Engineer: The target is a GNAT family acetyltransferase from Parabasalia: MKNHTNIYLSKSLYFQCQIGWTIFLVIIMPISLRRAKIDDFIQLQNANLHCLAENYHMWFWLYHYLLTPQGAHVAVDKNSKILGYVLGKMDDEGRKSKPPVPLHGAITSVAVFTSYRKLGLATKLLSYTHKTLRECYKAEFVNLHVRETNRAGHFLYQRTLGYKFNKLDEKYYADGENAWSLRYTYPECDTSHQPKS

The starting nanobody is: QWQLVESGGGLVQAGGSLRLSCTASGFTYLPDLMGWYRQTAGNEREWVAFITTEGSTVYADSVKGRFTISRDNAKNTVYLQMNSLKPEDTAVYYCATPLLSRRNPNIGELYWGQGTPVTVSS

Analyst: All structures and binding changes here are computational predictions, not experimental observations.

Engineer: Numbering each chain sequentially, what do the binder mutations F50->R in CDR2 and E109->R and L110->W in CDR3 do?

Analyst: This mutant is predicted to bind much worse. Originally, F50 rests against target W59 and L62, L110 also meets W59, and E109 only grazes it. The mutant cannot be placed reliably. Putting a charge on that hydrophobic patch could be costly, but the three effects are inseparable. The start remains the working design.

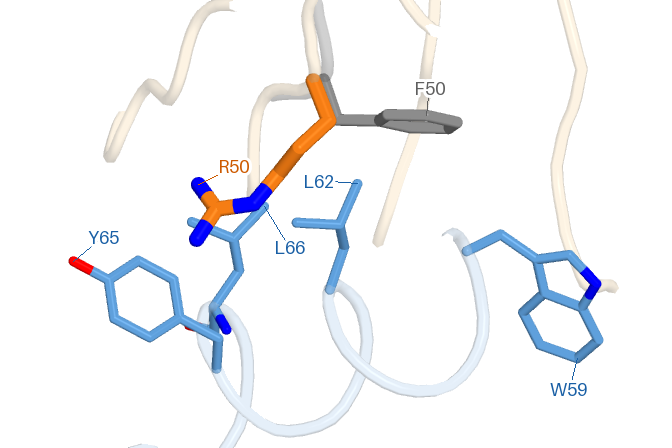
F50->R is overlaid on the earlier pose, with the old side chain gray, the new one orange, and target W59, L62, Y65 and L66 blue. Each close-up shows one of several predicted models, with close polar atoms joined by dashes; only those that persist from model to model count as bonds in the text.

Engineer: What about L100->D in CDR3?

Analyst: It is predicted to be deleterious. L100 has no consistent target contact in this design, and the mutant's pose is uncertain, so contacts don't explain the loss.

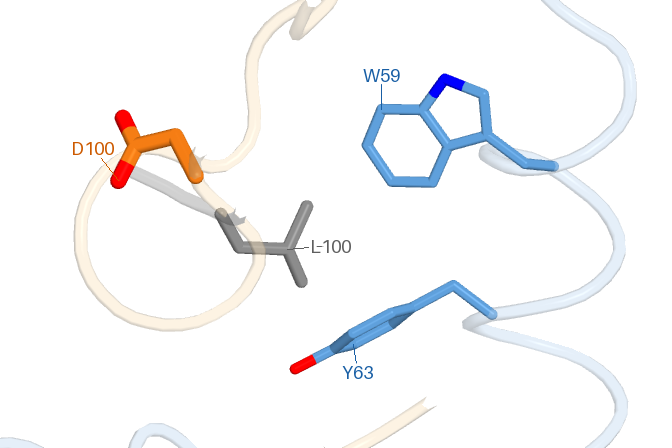
L100->D is shown with target W59 and Y63.

Engineer: And S56->R in CDR2 with N106->P in CDR3?

Analyst: This mutant is expected to be a much stronger binder and becomes the working design. S56 only brushes target L66, whereas R56 lies against it and hydrogen-bonds to its backbone. P106 gives up asparagine's hydrogen bond to target T108 but nestles against F60, K89 and T108. The pose shifts, and binder R103 gains a hydrogen bond to the target Y172 backbone. Arginine's reach and proline's rigid, nonpolar ring may both help.

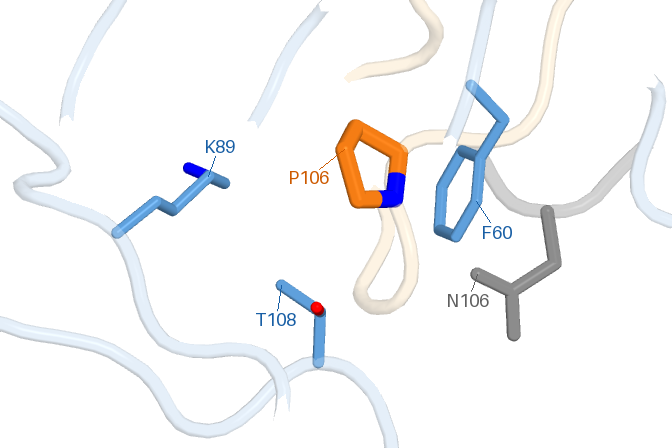
N106->P is shown with target F60, K89 and T108, the old binder overlaid on the new pose.

Engineer: From there, what does R103->V in CDR3 do?

Analyst: It is predicted to destabilize the complex greatly. R103 lies along target Y172 and bonds to its backbone, while valine only skims D91, N143 and Y172. Its side chain cannot donate that hydrogen bond and is probably too short to pack well.

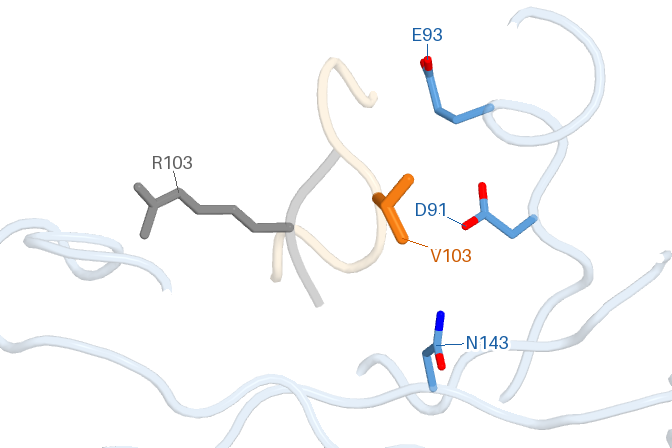
R103->V is shown with target D91, E93 and N143, the old binder overlaid on the new pose.

Engineer: And R103->A?

Analyst: Predicted binding is again much worse. Alanine still contacts target Y172, but the hydrogen bond disappears and binder P106 leaves target K89. A new salt bridge from binder R102 to target E93 doesn't compensate. Both replacements suggest that arginine's length and hydrogen bonding matter here.

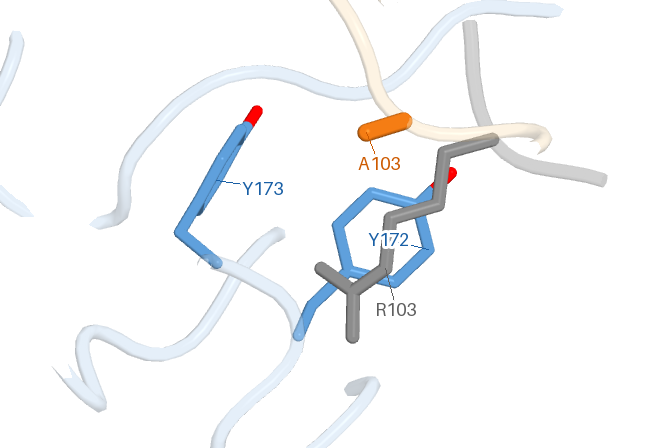
R103->A is shown with target Y172 and Y173, the old binder overlaid on the new pose.

Engineer: How about Y29->W, V58->T and L100->V, one in each CDR?

Analyst: Together they are predicted to be strongly deleterious. W29 gains contact with target K96, but T58 loses I38 while keeping L62 and L66. Binder L100 now touches target W59 and Y63, and valine reaches only Y63. Reduced hydrophobic coverage is a plausible cause, though no mutation is isolated.

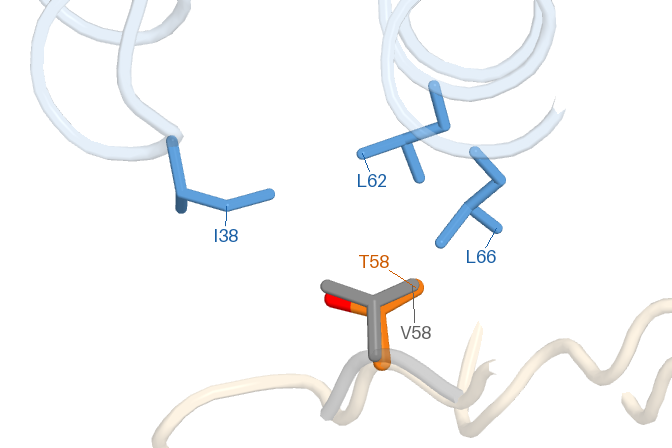
V58->T is shown with target I38, L62 and L66.

Engineer: What happens with P98->M, I107->R and L110->W, all in CDR3?

Analyst: The result is expected to be a much weaker binder. Positions 98 and 110 keep target W59, and W110 adds H57. Position 107 trades glancing contact with target E54 and Y56 for a hydrogen bond to the Y172 backbone. However, binder P105 loses target T108 and P106 loses K89, so the larger side chains may unseat the loop.

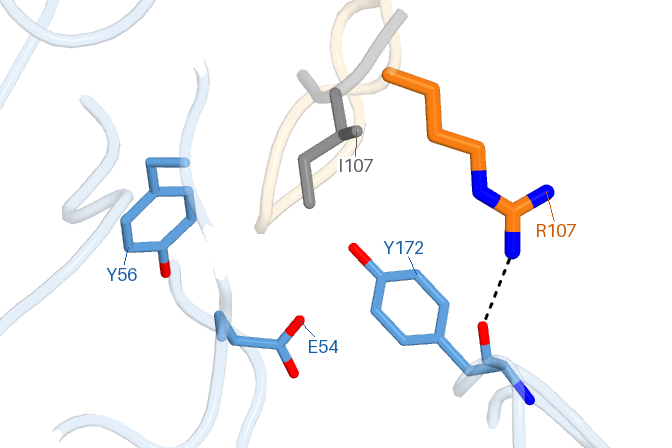
Binder I107->R is shown with target E54, Y56 and Y172.

Engineer: And L33->Y in CDR1 with P98->L?

Analyst: The pair is predicted to bind much worse. Position 33 keeps target Y63, and L98 adds Y63 to proline's contact with W59. Binder P106 again loses target K89. Removing P98 might loosen CDR3, but these modest contact changes don't explain so large a drop.

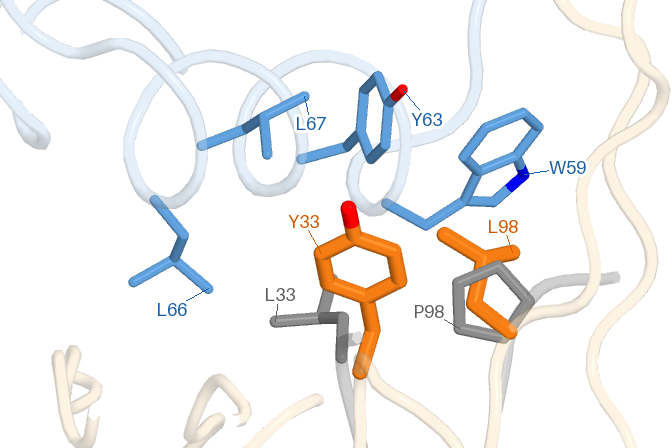
L33->Y and P98->L are shown with target W59, Y63, L66 and L67.

Engineer: What does R56->F do?

Analyst: It is predicted to destabilize the complex severely. Phenylalanine cannot reproduce arginine's hydrogen bond to the target L66 backbone. That may contribute, although there is no dependable pose to show where the ring goes.

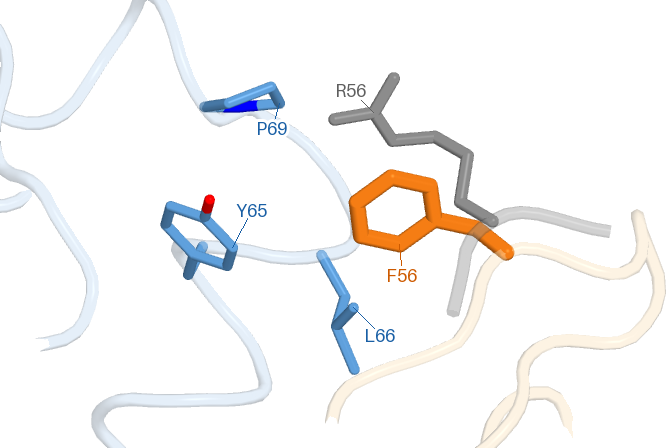
R56->F is shown with target Y65, L66 and P69.

Engineer: What about Y29->R and L30->I in CDR1, with I107->T?

Analyst: This combination is predicted to be beneficial, and all three enter the working design. Y29 has no stable partner, whereas R29 forms a salt bridge with target D92. Position 30 makes no lasting contact either way. The light contacts at 107 move from target E54 and Y56 to Y56, W59 and F60, and binder T52 regains target L67. The charge pairing may help, but the credit belongs to the set.

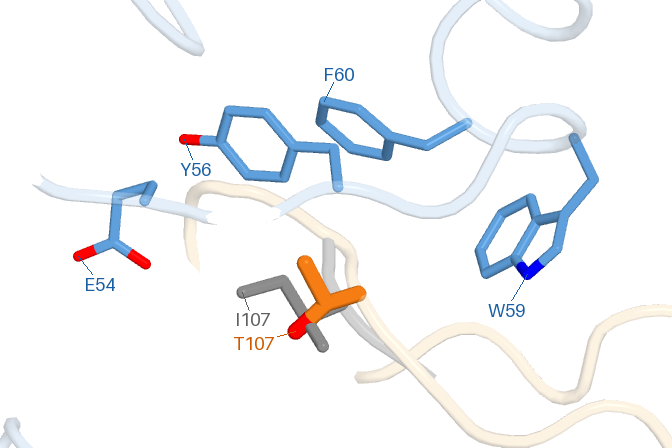
Binder I107->T is shown with target E54, Y56, W59 and F60.

Engineer: And T52->L in CDR2?

Analyst: It is predicted to bind better and is carried forward. Leucine keeps threonine's contacts with target L66 and L67 and also reaches Y63. A longer, nonpolar side chain seems to suit this hydrophobic helix face. The salt bridge from binder R29 to target D92 disappears, suggesting it is dispensable.

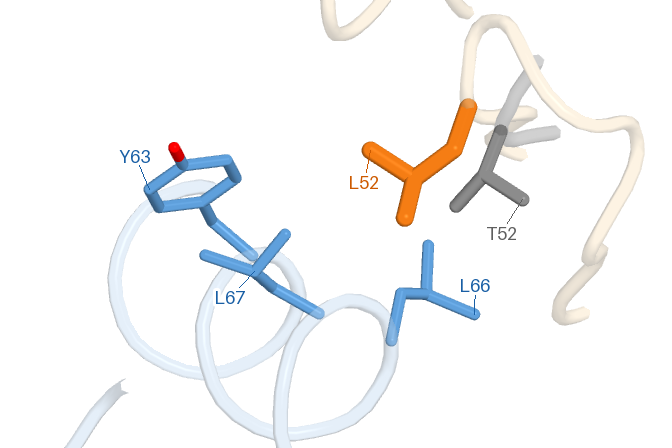
T52->L is shown with target Y63, L66 and L67.

Engineer: How does P98->V with P106->D fare?

Analyst: That mutant is expected to be a weaker binder. V98 retains target W59, but D106 only grazes Y56, F60 and T108, where proline fits against F60, K89 and T108. Nearby, binder R103 switches its hydrogen bond from target Y172 to E170, and binder N104 loses one to the target I107 backbone. Aspartate may fit poorly beside an aromatic ring, though losing either proline could reshape the loop.

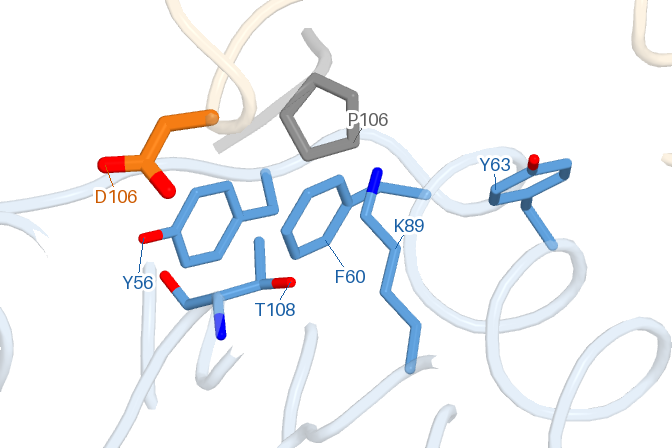
P106->D is shown with target Y56, F60, Y63, K89 and T108.

Engineer: What about R56->E?

Analyst: The charge reversal is predicted to be deleterious. R56 now hydrogen-bonds to the backbones of target L66 and L67, while glutamate scarcely reaches L66. Backbone carbonyls need a donor, which likely favors arginine over both glutamate and phenylalanine.

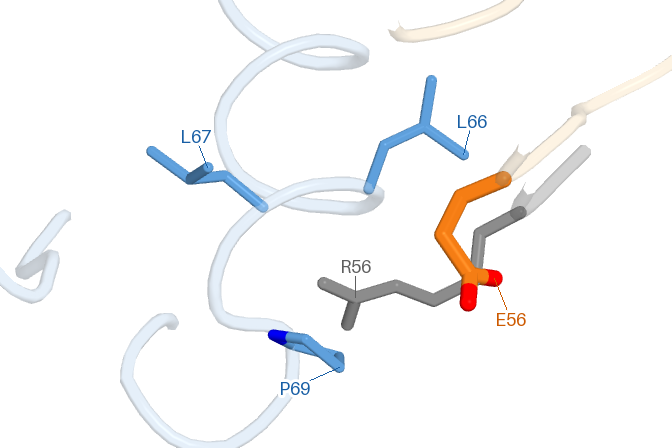
R56->E is shown with target L66, L67 and P69.

Engineer: And R56->Q with N104->R in CDR3?

Analyst: They are predicted to destabilize the complex. Q56 loses the bonds to target L66 and L67; glutamine is a donor, but may be too short. N104 sits against target T108 and H145 and bonds to I107 and Y172, whereas R104 merely brushes Y172 and Y173. The pose shifts, adding hydrogen bonds to target W59 and Y63 but pulling binder R103 off Y172. Either mutation could be responsible.

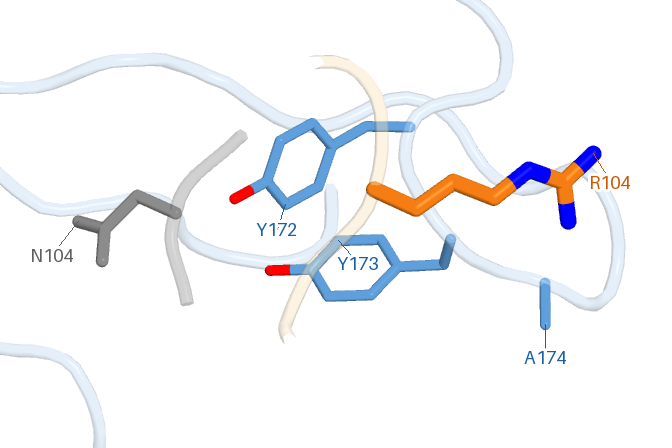
N104->R is shown with target Y172, Y173 and A174, the old binder overlaid on the new pose.

Engineer: What do F50->S, P98->V and P106->M do together?

Analyst: This mutant is predicted to bind far worse. S50 loses phenylalanine's contact with target W59 and hardly meets L62. V98 keeps W59, while M106 abandons F60, K89 and T108 for target Y56. Binder L52 also loses target L67, and the CDR3 hydrogen bonds rearrange. Removing the aromatic ring probably leaves a gap, though its share of the loss is unknown.

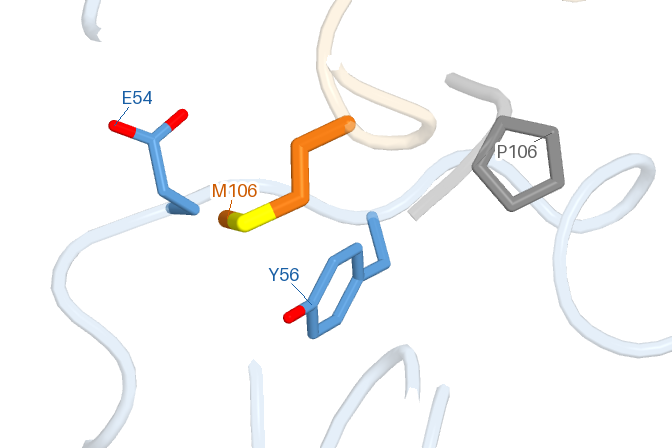
P106->M is shown with target E54 and Y56, the old binder overlaid on the new pose.

Engineer: How about R56->W, V58->W and T107->Y?

Analyst: A much weaker binder is expected. In the working design, R56 bonds to the target backbone, V58 fits among target I38, L62, Y65 and L66, and T107 rests on Y56 and F60. Three bulky rings might crowd these sites, but the mutant's placement is too uncertain to tell.

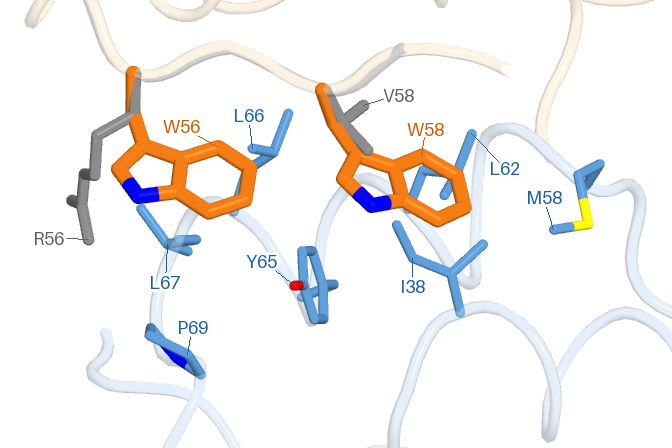
V58->W and R56->W are overlaid on the earlier pose, with target I38, M58, L62, Y65, L66, L67 and P69.

Engineer: And P105->A with L110->Y in CDR3?

Analyst: The pair is predicted to be highly deleterious. P105 contacts target F60 and T108, and L110 contacts W59. No reliable pose emerges for the mutant, so a floppier loop or crowding near W59 remains conjecture.

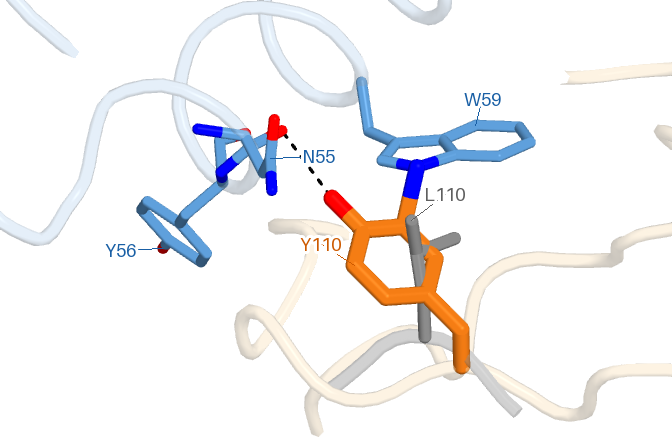
L110->Y is shown with target N55, Y56 and W59.

Engineer: Which design ranks highest overall?

Analyst: The one carrying Y29->R, L30->I, T52->L, S56->R, N106->P and I107->T. It is predicted to bind much better than the start, with a confidently modelled interface.

Its sequence is: QWQLVESGGGLVQAGGSLRLSCTASGFTRIPDLMGWYRQTAGNEREWVAFILTEGRTVYADSVKGRFTISRDNAKNTVYLQMNSLKPEDTAVYYCATPLLSRRNPPTGELYWGQGTPVTVSS

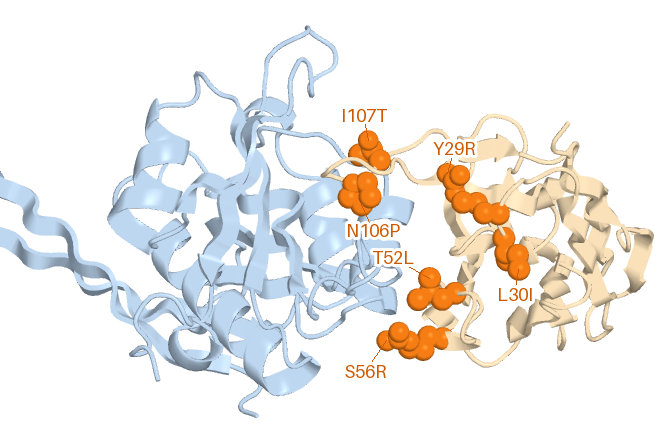
The final complex shows the target in pale blue and the binder in pale orange, with side chains that differ from the start as orange spheres.

Engineer: What does this target want from a binder?

Analyst: The predictions favor hydrophobic coverage of the target helix bearing W59, L62, Y63, L66 and L67. The binder supplies aromatic W47 and F50, leucines at 33, 52, 100 and 110, and compact V58 and P98. At binder position 56 they favor arginine, a long donor that reaches the backbone at the helix's end.

In CDR3, they favor R103 and N104 for hydrogen bonds to target Y172 and I107, rigid P105 and P106 against target F60 and T108, and small T107 beside target Y56 and F60.

They disfavor replacing R56 or R103, putting aspartate at 100, and combinations that remove F50 or the CDR3 prolines or add bulky rings at 58 and 110. Single mutations directly support the choices at 52, 56 and 103; most other preferences rest on combined mutations or modelled contacts and are less certain.